Client: The target is the heme ABC exporter ATP-binding protein CcmA, from a Gammaproteobacteria bacterium: MEILVNSATCCINSNIIFENANISLTNSEICIIMGPNGCGKTTFIKCLCNIQNLEHGQVLIDSIDLRDADSNYLDNILYIGHKNSLNNDLTVKENLEYLSALDSTANNNEVNKINDAMEYFDLCRYRDFMVSTLSEGNKKKTSLARLIMSSKKIWLLDEPLSSLDEISTKNLINLFSEHQKKGGIIITSSHYDFSESVENFKLFRMEN

The starting nanobody, numbered sequentially, is: EVQLVESGGGLVQAGGSLRLSCVASGILSNLIPYAWYRQPPGNERDWVATIIGDGTFYADSVKGRFTVSRDNAKNTLYLQMNSLEPEDTATYYCWDADEQIWGQGTLVTVSS

A model of the two together, with the target as the first chain:
């Protein structure tokens, strides 16, 4: 699988957010999008999953535009935004159950996957807690637990390391490496450069 | 910026039906959870239903009576409410889980 971002420009309310972006990715690669807050990292990731329109340019997956009716690209994406996409009025377990519906591939043992995900991120004690009662770090871990449950090939992650303690950060980076070994593709924004901890990486710096 | 605008509220007799609409200014995405909440007069906002991809999820109080759906071509979410009871009287809001934004709300009043 090849992902090509070709001369991509995004404007919001007549303001250029980013312009003429070019990236290519293939199996087992991680792209780390870096830049200061407000430089357009979130918008860029949203453009890659068709949550935000491009003004110019295109995103091609095996030479097929992501907006093409024949594209199955969006079906292969796990997207986690920076605000975690959790329902505050449901428990940790209930959130993971409904979020597992995005992973529509066969061969999921959902019960074991959800339990494994909670164990991986040290969430078992919070299983029956309402998400509204969690710390920001535990909300982030709950959202990231989706990575354990998912069989999606492409991970689009906005600031996944923010609010994590040191141990959880190391675990997430290890999970990235495991995904790459399976041929998975990762596109992620970050405030700091963790490229020393991964292989097959590209840095994409968004600066004005 | 995504904006959400609810409509379809009004006065209905107990046992009746209404369909609420939520029009998004941006793109509705199968990758994002969207939800309906309601706020009964004088009470806190309660979760009603969530749609994510093809999955739908409901609060126990509305299961079997309410159906959430979407039409991505129209950038519109729907809440079909059947067998309405006076306890369903509330202002109904749609919610985008990714941006964590609310619509303005639409009032549903169920008379006995």

Where do they meet?

Consultant: On a target surface with hydrophobic patches around Ile51, Ile77 and Tyr79 and around Tyr98 and Leu102, plus charged Lys46 and a polar loop including Lys83 to Asn87. The structures, and every verdict on binding drawn from them, are computed rather than measured.

Client: Taking the start as the baseline, how does S29L with G53W fare? Binder Ser29 grazes target Ile51, and binder Gly53 grazes target Leu102.

Consultant: It is predicted to fare far worse. No reliable binding arrangement emerges. Both changes add bulk, so crowding is plausible, but either could be responsible.

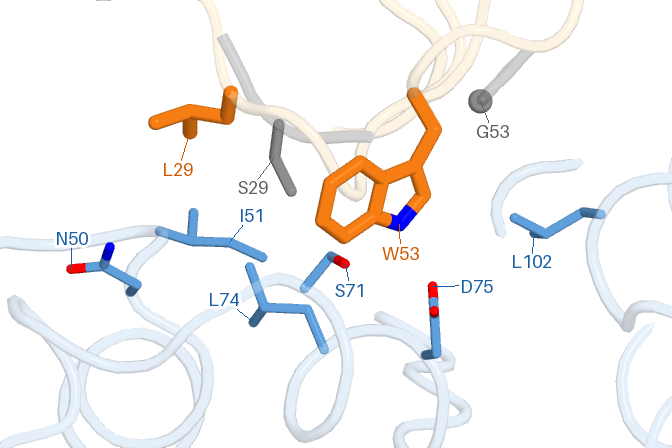
G53W and S29L near target Ile51 and Leu102, with old side chains gray, new ones orange and target residues blue. Only one of the repeated predictions is pictured each time, with dashes for its possible hydrogen bonds; the discussion ignores those that don't recur across predictions.

Client: Should I27N, N30R and D98A bind worse? Binder Ile27 brushes target Asn50, Ile51 and Asn53, and Asn30 brushes Leu102. Binder Asp98 salt-bridges target Lys46 and hydrogen-bonds to Tyr79.

Consultant: Yes, worse in the prediction. Binder Asn27 hydrogen-bonds to target Asn53 and the Asn50 backbone, and Arg30 pairs with target Asp75. Ala98 loses both polar links, which may outweigh those gains.

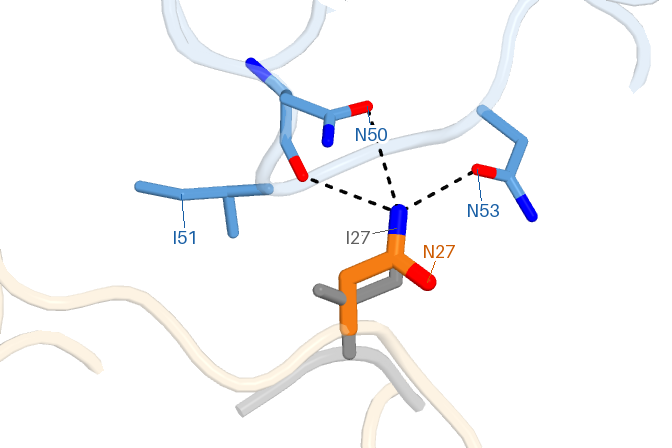
I27N beside target Asn50, Ile51 and Asn53.

Client: Is L31F with G55K an improvement? Binder Leu31 nestles against target Cys49, Ile77 and Tyr79, while Gly55 has no lasting contact.

Consultant: No, a large predicted regression. Binder Phe31 trades target Tyr79 for Leu74, and Lys55 bonds to the target's Leu102 backbone. Binder Pro33 and Trp47 lose their packing, suggesting that the new side chains shift the whole nanobody.

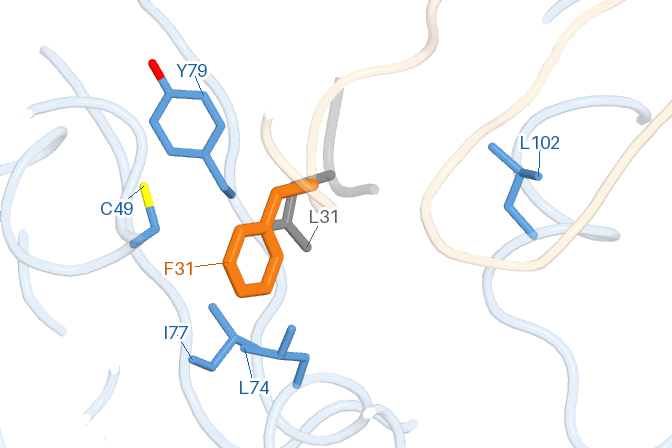
L31F among target Cys49, Leu74, Ile77 and Tyr79.

Client: What would you expect from I27L, I32V and F57Y? Binder Ile27 lightly meets target Asn50, Ile51 and Asn53, Ile32 rests on Ile51, and Phe57 on Tyr98 and Ala101.

Consultant: Expect weaker binding, likely. Binder Leu27 lies against target Ile51, Gln52 and Asn53, and the other two keep their partners. The contacts don't explain the decline.

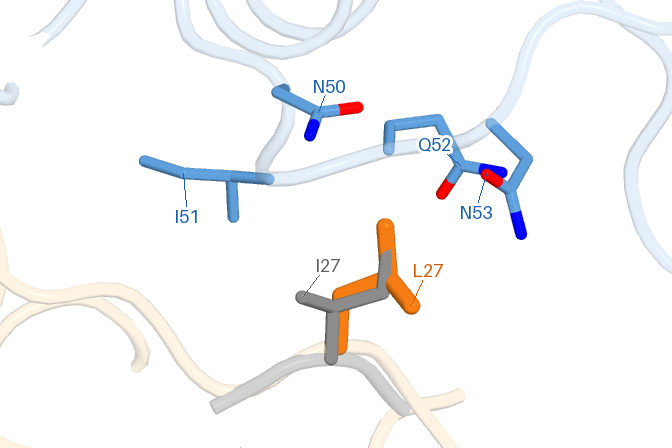
I27L beside target Ile51, Gln52 and Asn53.

Client: How does L31D with G55Y fare? Again, binder Leu31 sits on target Cys49, Ile77 and Tyr79, and Gly55 is free.

Consultant: Far worse, by prediction, with no dependable placement on the target. Burying a charge in a greasy patch is probably costly, though tyrosine replacing a flexible glycine could also contribute.

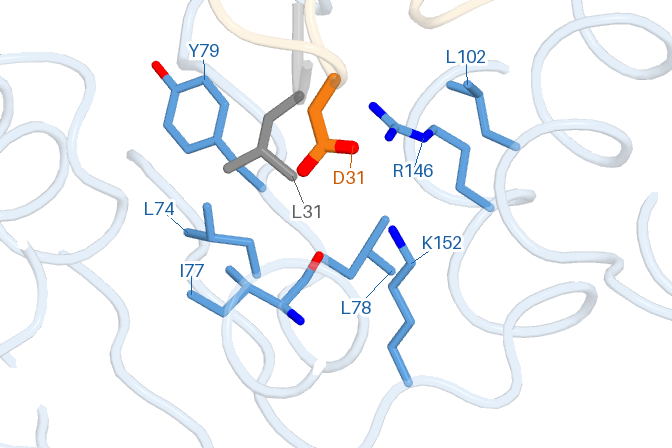
L31D near target Leu74, Ile77 and Tyr79.

Client: Should P33T with T50S bind worse? Both old binder residues lean on target Tyr98, and Pro33 also on Ser85.

Consultant: Yes, the modelled binding is worse. Both replacements still reach target Tyr98, but Thr33 loses Ser85. Giving up proline's rigidity and threonine's methyl group may loosen the fit.

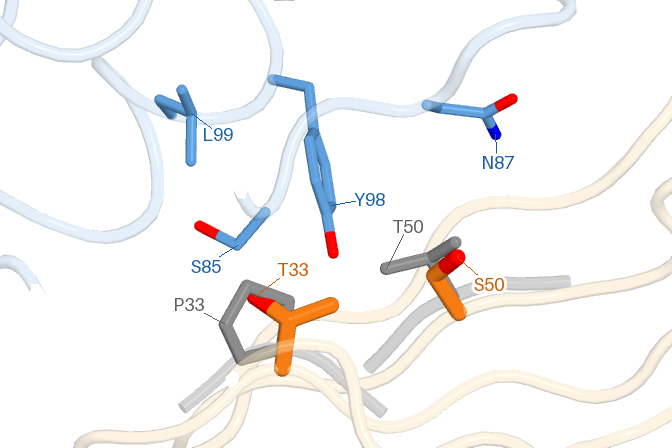
P33T and T50S near target Ser85 and Tyr98.

Client: Do I32V, E99S and Q100G improve things? Binder Ile32 touches target Ile51, Glu99 salt-bridges Lys46, and both Glu99 and Gln100 hydrogen-bond to Lys83.

Consultant: No, a predicted regression. Binder Val32 keeps target Ile51, but Ser99 and Gly100 only skim Lys83. Losing CDR3's polar links is the likeliest reason, although I32V appeared in an earlier weaker variant too.

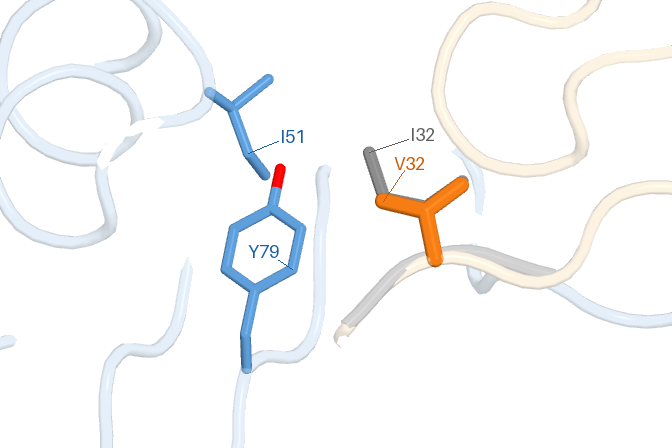
I32V near target Ile51 and Tyr79.

Client: What would you expect from S29F, A97L and D98K? Binder Ser29 grazes target Ile51, Ala97 sits against Ser85, and Asp98 holds Lys46 and Tyr79.

Consultant: Expect much weaker binding. The model finds no convincing complex. Binder Lys98 would face target Lys46, replacing attraction with repulsion, and the other changes may add crowding.

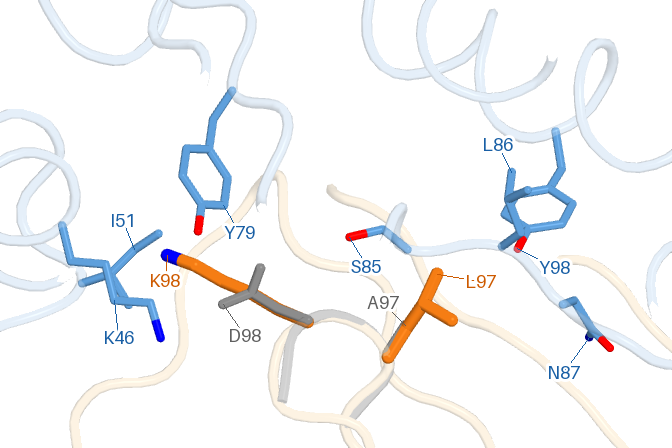
D98K and A97L laid onto the baseline's pose, near target Lys46, Tyr79 and Ser85.

Client: How do G53A, A97V and E99Y fare? Binder Gly53 brushes target Leu102, Ala97 meets Ser85, and Glu99 engages Lys46 and Lys83.

Consultant: The prediction is far worse. Binder Ala53 still only brushes target Leu102, Val97 leaves Ser85, and Tyr99 finds no stable partner. Even binder Asp98 loses its salt bridge, so CDR3 seems to be dislodged.

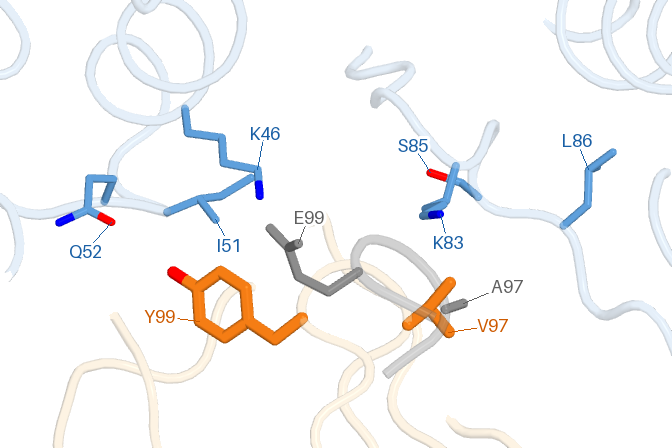
A97V and E99Y near target Lys46, Lys83 and Ser85.

Client: Should P33D with F57V bind worse? Binder Pro33 contacts target Ser85 and Tyr98, and Phe57 covers Tyr98 and Ala101.

Consultant: Yes, far worse as computed. Binder Asp33 loses target Tyr98, and Val57 loses Ala101. A charge and a smaller side chain probably cover this hydrophobic surface poorly.

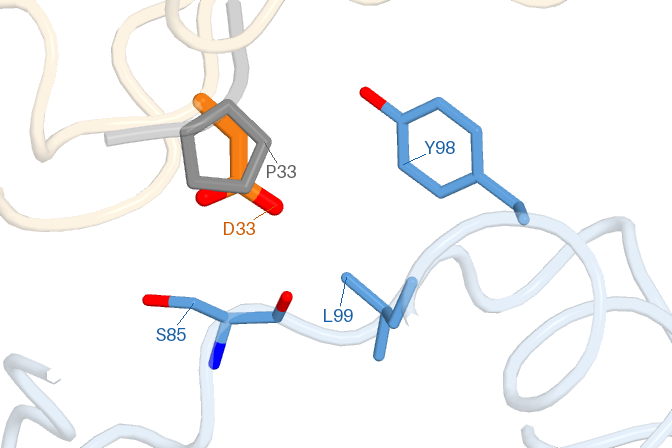
P33D near target Ser85, Tyr98 and Leu99.

Client: Is T50Y with Q100Y an improvement? Binder Thr50 touches target Tyr98, and Gln100 lies along Lys83, bonding to its backbone.

Consultant: Yes, a predicted improvement, and this becomes the baseline. Binder Tyr50 reaches target Asn87 as well as Tyr98. Tyr100 hydrogen-bonds to the target's Lys83 and Leu86 backbones and rests on Lys83 and Ser85, while binder Ala97 gains a backbone bond to Ser85. A ring with a hydroxyl probably suits this loop by offering both packing and bonding, though neither change is isolated.

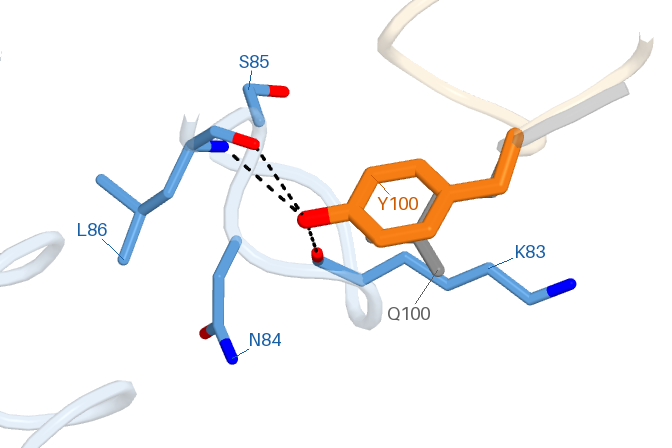
Q100Y beside target Lys83, Asn84, Ser85 and Leu86.

Client: What would you expect from I27V, G53S and D98V? Binder Ile27 now rests on target Ile51 and Gln52, Gly53 grazes Leu102, and Asp98 holds Lys46 and Tyr79.

Consultant: Expect weaker binding, likely. Binder Val27 loses steady contact, and Ser53 still just grazes target Leu102. Val98 touches target Tyr79 but can form neither the salt bridge nor the hydrogen bond, again suggesting that the acid matters.

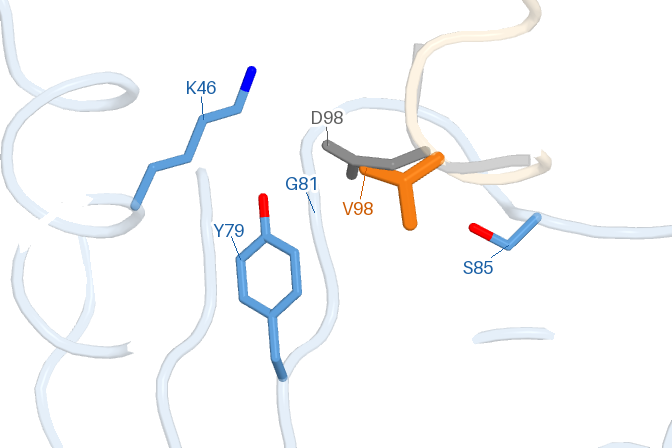
D98V near target Lys46 and Tyr79.

Client: How do L31Y, Y50Q and G53N fare? Binder Leu31 contacts target Cys49, Ile77 and Tyr79, Tyr50 contacts Asn87 and Tyr98, and Gly53 skims Leu102.

Consultant: They are predicted to fare worse. Binder Tyr31 keeps those partners and bonds to the target's Leu74 backbone, Gln50 bonds to Asn87, and Asn53 only skims Leu102. Binder Ile27 loses target Ile51, perhaps displaced by the ring, but the contacts give no clear cause.

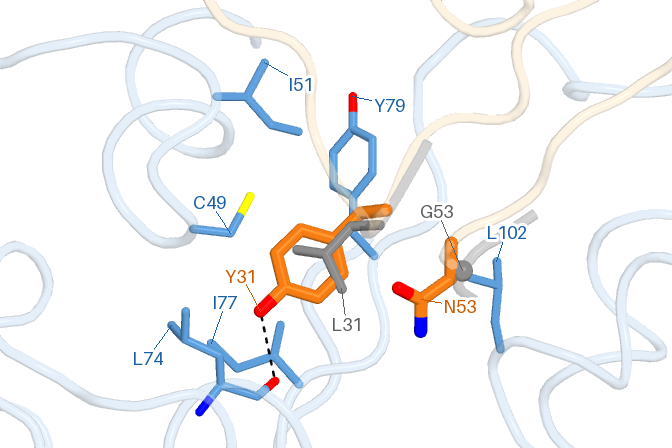
L31Y and G53N near target Cys49, Leu74, Ile77, Tyr79 and Leu102.

Client: Should Y50Q, I52S and G53A bind worse? Binder Tyr50 lies on target Asn87 and Tyr98, Ile52 on Tyr98 and Leu102, and Gly53 just reaches Leu102.

Consultant: No, this variant is predicted to bind better and becomes the baseline. Binder Gln50 hydrogen-bonds to target Asn87, Ser52 bonds to the Tyr98 backbone, and both Ser52 and Ala53 sit against Leu102. Smaller Ser52 may let CDR2 settle closer. Y50Q and G53A each appeared in weaker variants, so their value may depend on context.

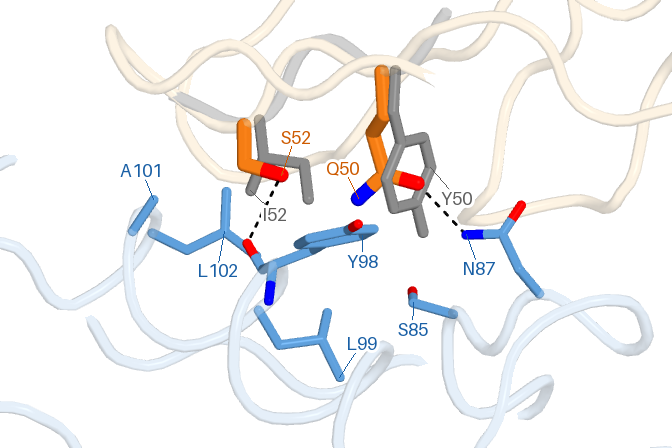
I52S and Y50Q near target Asn87, Tyr98 and Leu102.

Client: Is Q50T with A53S an improvement? Binder Gln50 bonds to target Asn87, and Ala53 touches Leu102.

Consultant: No, predicted binding is about the same, so the baseline stays. Binder Thr50 exchanges the Asn87 bond for contact with target Tyr98, and Ser53 keeps Leu102. Both positions appear to allow some choice.

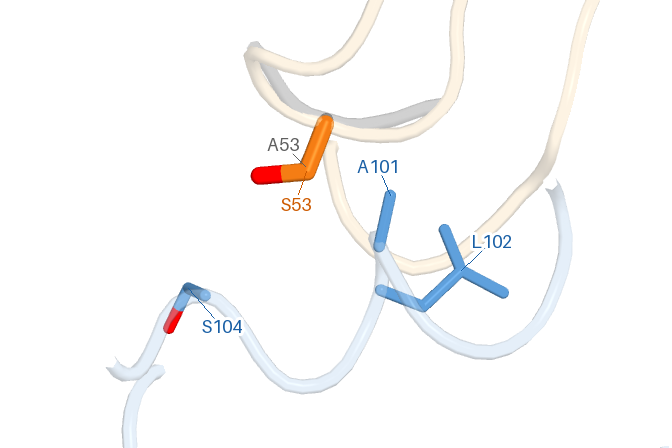
A53S near target Ala101, Leu102 and Ser104.

Client: Which design is best overall?

Consultant: The one carrying T50Q, I52S, G53A and Q100Y relative to the start. It is predicted to bind far better than the start, with a confidently modelled interface: EVQLVESGGGLVQAGGSLRLSCVASGILSNLIPYAWYRQPPGNERDWVAQISADGTFYADSVKGRFTVSRDNAKNTLYLQMNSLEPEDTATYYCWDADEYIWGQGTLVTVSS

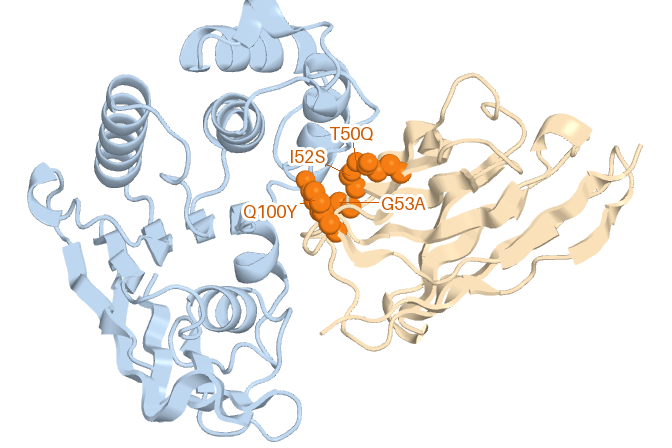
The final complex, with the target pale blue, the binder pale orange and side chains that differ from the start as orange spheres.

Client: What does this target want from a binder?

Consultant: In CDR3, the predictions favor acids at binder positions 98 and 99 facing target Lys46, small Ala97 against Ser85, and Tyr100 bonding to the loop backbone. In CDR1, they favor Leu31 on target Cys49, Ile77 and Tyr79, isoleucines at 27 and 32 on Ile51, and Pro33 by Ser85.

In CDR2, they favor Ser52 bonding to the target's Tyr98 backbone, alanine or serine at 53 against Leu102, and Phe57 over Tyr98 and Ala101. Position 50 accepts glutamine or threonine, while the binder's framework Tyr37 and Trp47 engage target Asn87.

They disfavor removing or reversing the CDR3 charges, putting acids at binder positions 31 or 33, adding rings at 31, and adding bulk at 29, 55 or 97, or tryptophan at 53. Every variant combines changes, so these preferences remain inferences.